The binder covers a surface of a cupin domain protein formed largely by the target's C-terminal stretch, where a cluster of glutamates leads into a mostly nonpolar loop. The N-terminal strand and neighbouring loops complete the site.

Target sequence: MASVTPDGITRTELQRHLSPASGWELVQTLVQIPRGLESGRHSHPGVEVGYIIQGDVMMEFDDRAPQRLRSGDPFFIPLGAIHNARNIGKVETKMLSTYLIEEGEPLVIPHQ

The binder is a nanobody with this starting sequence: EVQLVESGGGVVQPGGSLRLSCAASGFIISRKFMYWYRQAAGIERELIASISRGGITFYVDSVKGRFTISRDNSENTMYLQMNSLRAEDTGLYYCAKYDRSLASPNSYSTLEEYVWGQGTLVTVSS

Backbone model:
């Protein structure tokens, strides 16, 4: 089932599994960011590894240089890193995001 | 029944220090992500610091280097040590824990999905 943020960002949970590491779970989502929109500044209670399926994305961080990502590029978000995925392309961004997060915690922790 | 109670707020001059406490009951704080938020007048609550169940800490840039989050597991209490306080740090300080029983089916967490304390007021003025 897809979920929609107030800004029209869609995160569709594809799968969720307990990890072999006690107290952690794996969550995989398809993230869709319409043209001209962005995820908003947020962090995760764990790590994220991702892959840009489609689009042209500026991955912005509070504490490091932004990373430009295009179709076929992987990315990594460390535990607690505040970041924002901004669609800088002309088509909808699609990214496959896989999270290893602490069991029972929210997938996304929004920041102002 | 899950409860969080903040304490330690007060009035302090710029450059001063305060230590906030968050006493937890109804759960073990070392088994959850725990969060500190603050709310200045006219602004939504903002996350300022968090601590993972493994003890990994996170701070927003505006407080990094000045604020330190910690836990005392024997007292089931989390702390926020605030040093080098500035006028901009004035606000109501909350501790929080996520409660998945309050969560909707979407993956985007909202402030309504957290258990909050009552808040403790910090005023930094000369």
């Amino acid at each position: 089932m897809a979920s929609v943020t107030p800004d029209g960002i869609t995160r569709t949970e594809l799968q969720r599994h307990l990890s072999p590491a006690s107290g952690w779970e794996l969550v995989q989502t398809l993230v869709q960011i319409p043209r001209g929109l962005e995820s908003g500044r947020h962090s995760h209670p764990g790590v994220e590894v991702g892959y840009i399926i489609q689009g042209d994305v500026m991955m912005e961080f509070d504490d490091r240089a932004p990373q430009r990502l295009r179709s076929g590029d992987p990315f990594f978000i460390p535990l607690g890193a505040i970041h924002n995925a901004r669609n800088i392309g002309k088509v909808e961004t699609k990214m496959l995001s896989t999270y290893l997060i602490e069991e029972g915690e929210p997938l996304v922790i929004p920041h102002q | 029944e899950v409860q969080l109670v903040e304490s330690g707020g007060g009035v302090v001059q710029p450059g001063g220090s305060l230590r906030l406490s968050c006493a937890a009951s109804g759960f073990i704080i070392s088994r959850k992500f725990m969060y500190w938020y603050r709310q200045a007048a006219g602004i939504e609550r903002e996350l300022i610091a968090s601590i993972s169940r493994g003890g990994i800490t996170f701070y927003v840039d505006s407080v990094k280097g000045r604020f330190t989050i910690s836990r005392d597991n024997s007292e089931n209490t989390m702390y926020l040590q605030m040093n080098s306080l500035r006028a901009e740090d004035t606000g109501l300080y909350y501790c929080a824990k996520y409660d998945r029983s309050l969560a909707s089916p979407n993956s985007y967490s909202t402030l309504e999905e957290y258990v909050w304390g009552q808040g403790t007021l910090v005023t930094v003025s000369s």

Residues are numbered sequentially along each chain, without an antibody numbering scheme. All structures and outcomes are computed predictions, and none has been tested experimentally. Each mutant is made from the best design so far and ranked against it.

F58S, in CDR2, improves predicted binding. The phenylalanine lies against target G80 and I82, whereas the serine gives up I82 and hydrogen bonds to the G80 backbone. That polar contact may suit the exposed loop in this setting, and the replacement is carried forward.

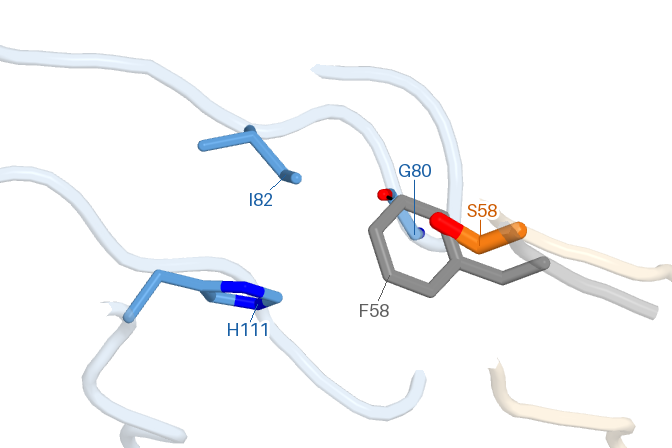
F58S beside target G80, I82 and H111, with the old side chain in gray, the new one in orange and target residues in blue. These views use one predicted model apiece and draw its polar contacts as dashes; the text goes by what most predictions agree on, which may be fewer bonds.

With S109G, in CDR3, the modelled interaction gets weaker. The serine rests on target P106 and hydrogen bonds to the backbone of target V108, while glycine only grazes target P110. Binder S107 also loses its hydrogen bonds, suggesting that the serine helps hold this part of CDR3 in place.

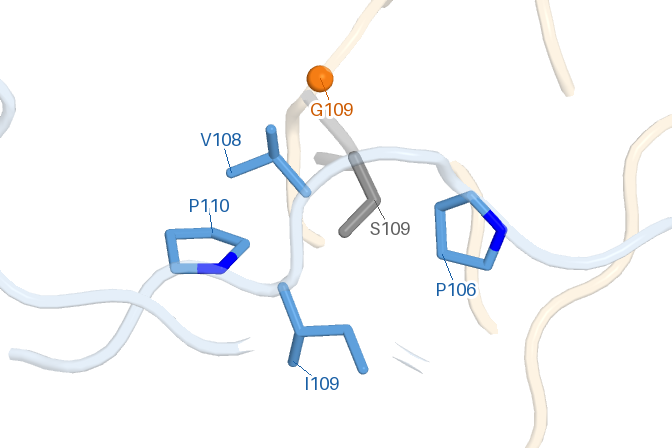
S109G with target P106, V108, I109 and P110.

F33W, in CDR1, leaves predicted binding essentially unchanged. Tryptophan keeps the contacts with target P45, L79 and E105, reaches I109 and hydrogen bonds to E102. Losses elsewhere, including a salt bridge from binder K64 to target D63, may offset these gains. The binder keeps F33.

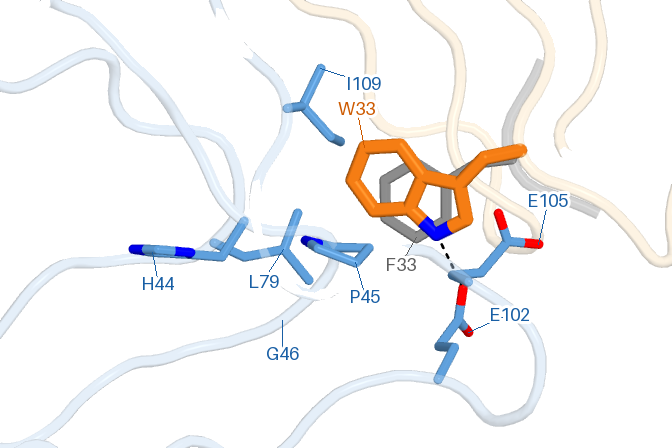
F33W among target P45, L79, E102, E105 and I109.

The CDR3 mutant S107N is predicted to bind about as well as the best design so far and is not kept. Asparagine loses the hydrogen bond to target S3 but still touches target L107 and pairs with the V108 backbone, so the bond to S3 appears dispensable.

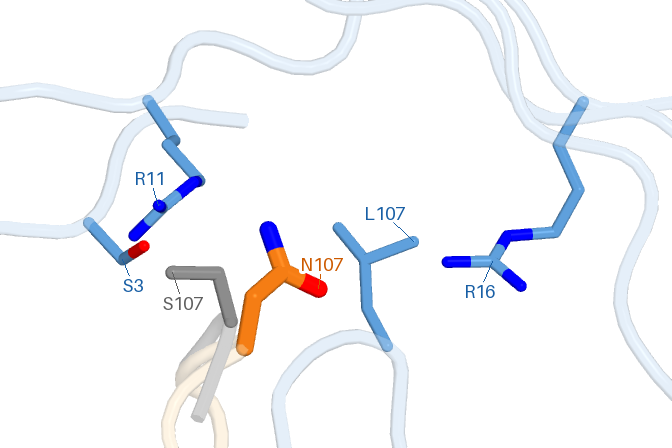
S107N near target S3, R11, R16 and L107.

F33N sharply reduces predicted binding. The phenylalanine sits against target P45, L79, E102 and E105, and the mutant cannot be placed reliably on the target. A short polar side chain probably cannot span this patch of nonpolar residues and glutamates.

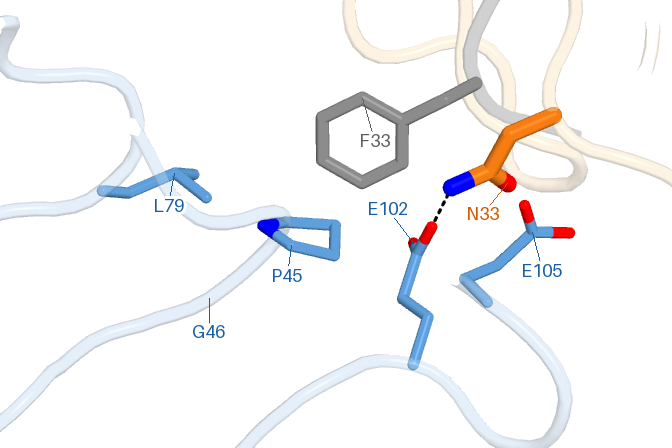
F33N with target P45, L79, E102 and E105.

The double mutant R53Y/Y98S is predicted to bind far worse. It removes both the CDR2 arginine that forms a salt bridge with target E102 and the CDR3 ring that lies on target E105 and P106. No dependable bound arrangement emerges, and either loss, or both, could be responsible.

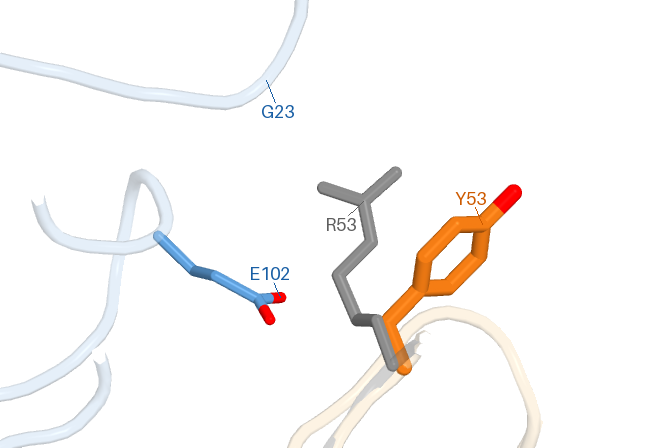
R53Y laid onto the earlier design's pose, beside target G23 and E102.

P105V, in CDR3, makes little difference to the modelled interaction and is set aside. Proline only brushes target M1, and valine has no lasting contact, as might be expected at the rim of an interface. Elsewhere, binder Y108 gains a hydrogen bond to the target backbone while binder S58 loses its own.

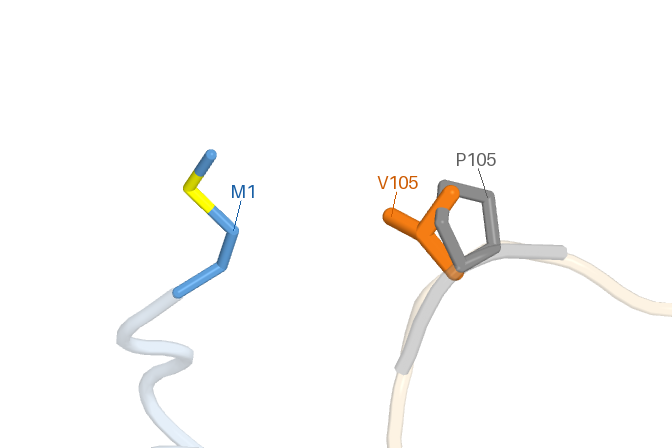
P105V next to target M1.

Predicted binding falls steeply with I56M/Y98I. Beforehand, binder I56 in CDR2 touches target L79, and binder Y98 covers target E105 and P106. The mutant's position is too uncertain to assign contacts. Branched isoleucine may substitute poorly for a flat ring, although this mutant alone cannot separate the two replacements.

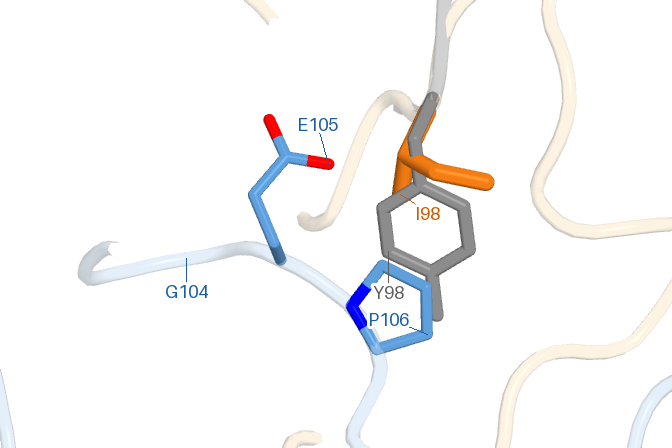
Y98I with target G104, E105 and P106.

S52R, in CDR2, makes the modelled interaction much weaker. The small serine fits against target L79, whereas the arginine mutant has no well-defined placement. A long charged side chain may lack room here, even with target E102 nearby.

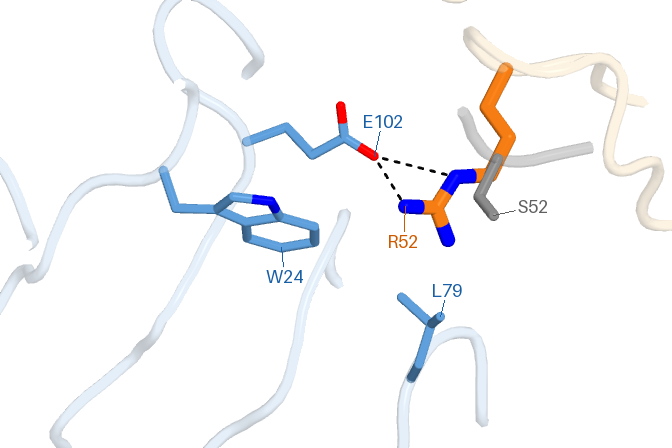
S52R near target W24, L79 and E102.

With S107V, predicted binding stays about level, and serine is retained. Valine trades the hydrogen bonds to target S3 and V108 for nonpolar contact with V108, while still touching L107. Together with S107N, this suggests that the position accepts modestly sized side chains of either polarity.

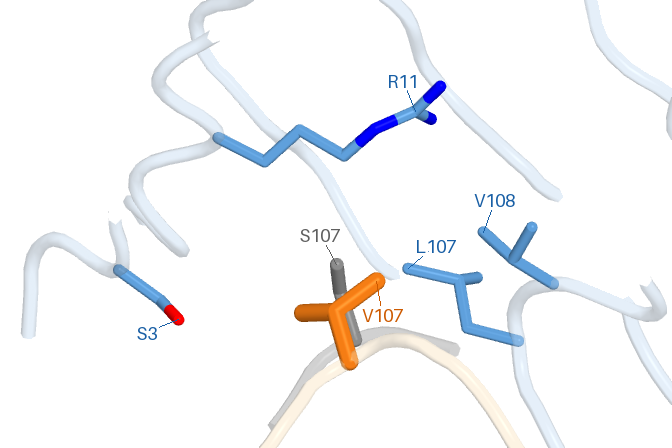
S107V with target S3, R11, L107 and V108.

I56M alone reduces predicted binding. Methionine touches target L79 as isoleucine does, and binder R100 gains a salt bridge to target E25 while approaching the like-charged R16, so the contacts offer no clear explanation. The decline is smaller than for I56M/Y98I, implying that Y98I adds harm in that pair.

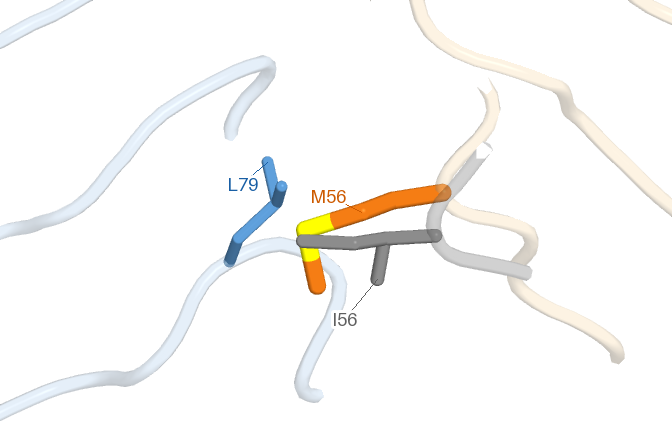
I56M beside target L79.

F33R/S109G is predicted to bind better and becomes the best design so far. Arginine still lies against target P45 and E105 and, though it leaves L79, forms a salt bridge with E102. Glycine only skims target P106, V108 and P110. Because S109G alone is unfavourable in the same background, the gain points to F33R, whose long stem and positive tip plausibly suit this acidic patch.

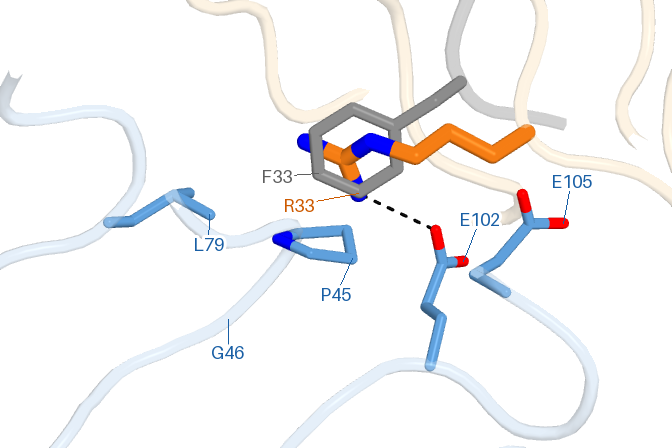
F33R among target P45, L79, E102 and E105.

The modelled interaction gets stronger with S58F/E113G, and both replacements are carried forward. By this stage the serine hardly reaches target L79 and G80, whereas the restored phenylalanine lies against target I82 and H111. Binder position 113, in CDR3, has no persistent contact before or after, though removing its charge could help near an acidic surface. Neither replacement can be credited separately, and the earlier F58S result suggests that the preference at 58 may depend on context.

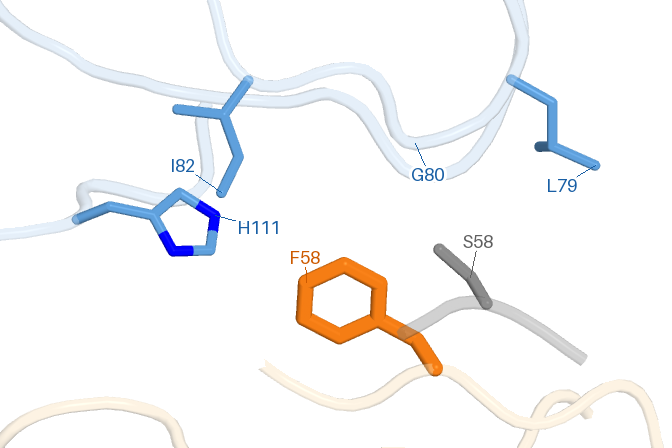
S58F with target L79, G80, I82 and H111.

Y98H lowers predicted binding. Histidine keeps the contact with target P106 and hydrogen bonds to the G104 backbone, but no longer covers target E105. Binder Y35 also loses its contact with P106. In line with the double mutants at this position, the larger tyrosine ring seems to fit the loop better.

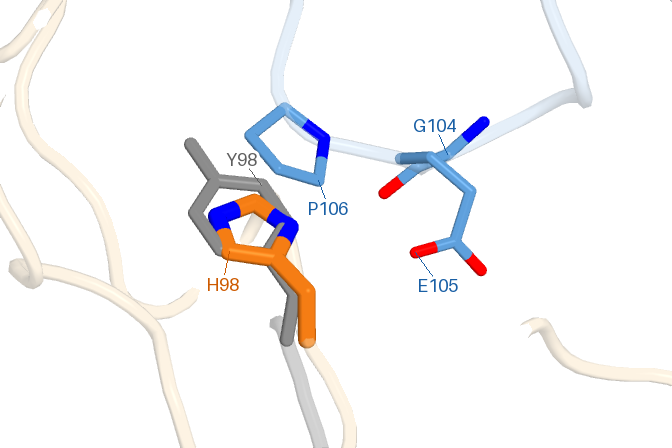
Y98H beside target G104, E105 and P106.

K32R, in CDR1, has no appreciable effect on predicted binding, so lysine stays. Both side chains form a salt bridge with target E105, and the arginine's extra hydrogen bond to the backbone of target G104 appears to add little.

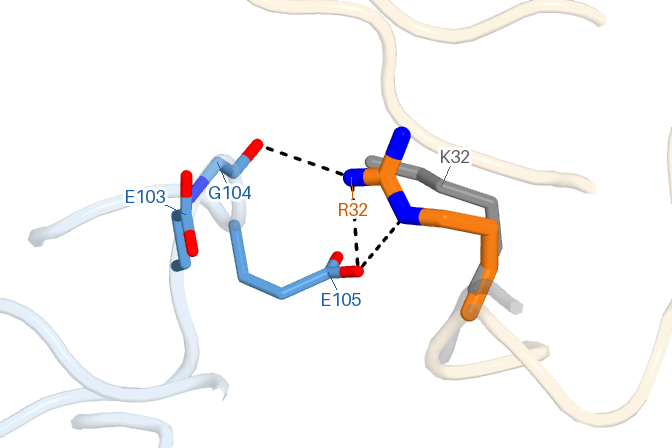
K32R near target E103, G104 and E105.

The mutant F58T/P105M is predicted to bind worse. Threonine touches target L79 in place of I82 and H111. Methionine keeps the proline's contact with target M1 and gains a backbone hydrogen bond to target S3, while binder N106 loses its bond to that residue. Losing the aromatic contacts may matter in this background, but the replacements are not tested apart.

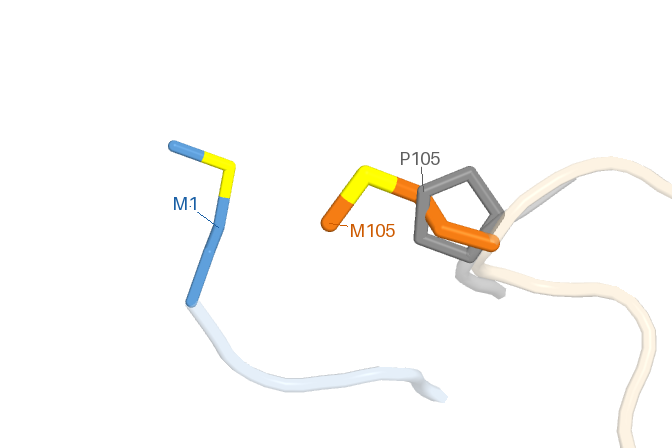
P105M next to target M1.

R33Y weakens the modelled interaction. Tyrosine preserves the contacts with target P45 and E105, but offers E102 a neutral hydrogen bond in place of a salt bridge. Binder Y35 also loses its hold on target E105 and P106. Positive charge therefore seems to serve this position better than an aromatic ring.

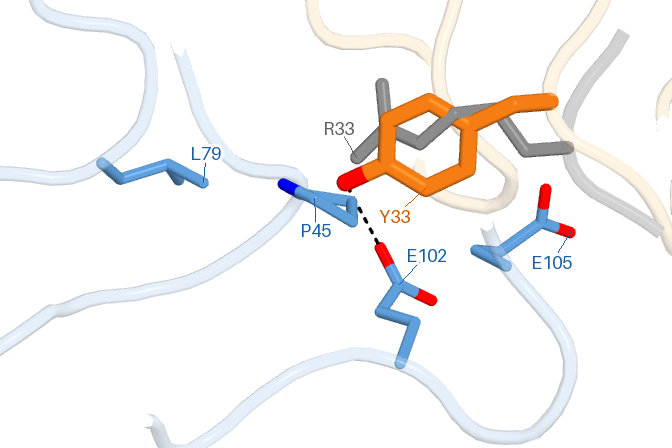
R33Y with target P45, L79, E102 and E105.

The best design overall is the one produced by S58F/E113G. It differs from the start by F33R/S109G/E113G and is predicted to bind far better, with moderate confidence in the modelled interface.

Final sequence: EVQLVESGGGVVQPGGSLRLSCAASGFIISRKRMYWYRQAAGIERELIASISRGGITFYVDSVKGRFTISRDNSENTMYLQMNSLRAEDTGLYYCAKYDRSLASPNSYGTLEGYVWGQGTLVTVSS

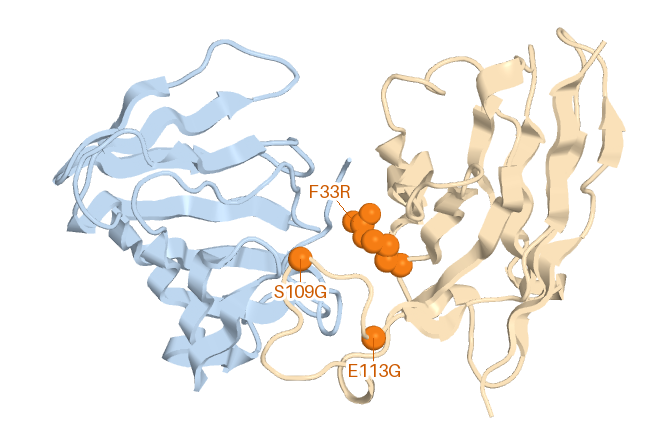
The whole final complex, with the target in pale blue, the binder in pale orange and the side chains that differ from the start as orange spheres.

The predictions favor a binder that meets target E102 and E105 with long, positively charged side chains: arginine at binder position 33 and lysine or arginine at 32, accompanied by R53, which is never varied alone. They also favor tyrosine at 98, lying on target E105 and P106 alongside binder Y35. In CDR2, a small residue at 52 and isoleucine at 56 are preferred, while the choice between phenylalanine and serine at 58 appears to depend on the rest of the design. Binder Y108 adds contact with target R11, E13, L107 and V108, though no alternative is tried. Binder positions 105 and 107 tolerate the single replacements tested. The changes to avoid are a short polar residue at 33, a bulky charged one at 52, methionine at 56, a smaller side chain at 98, and glycine at 109 without arginine at 33.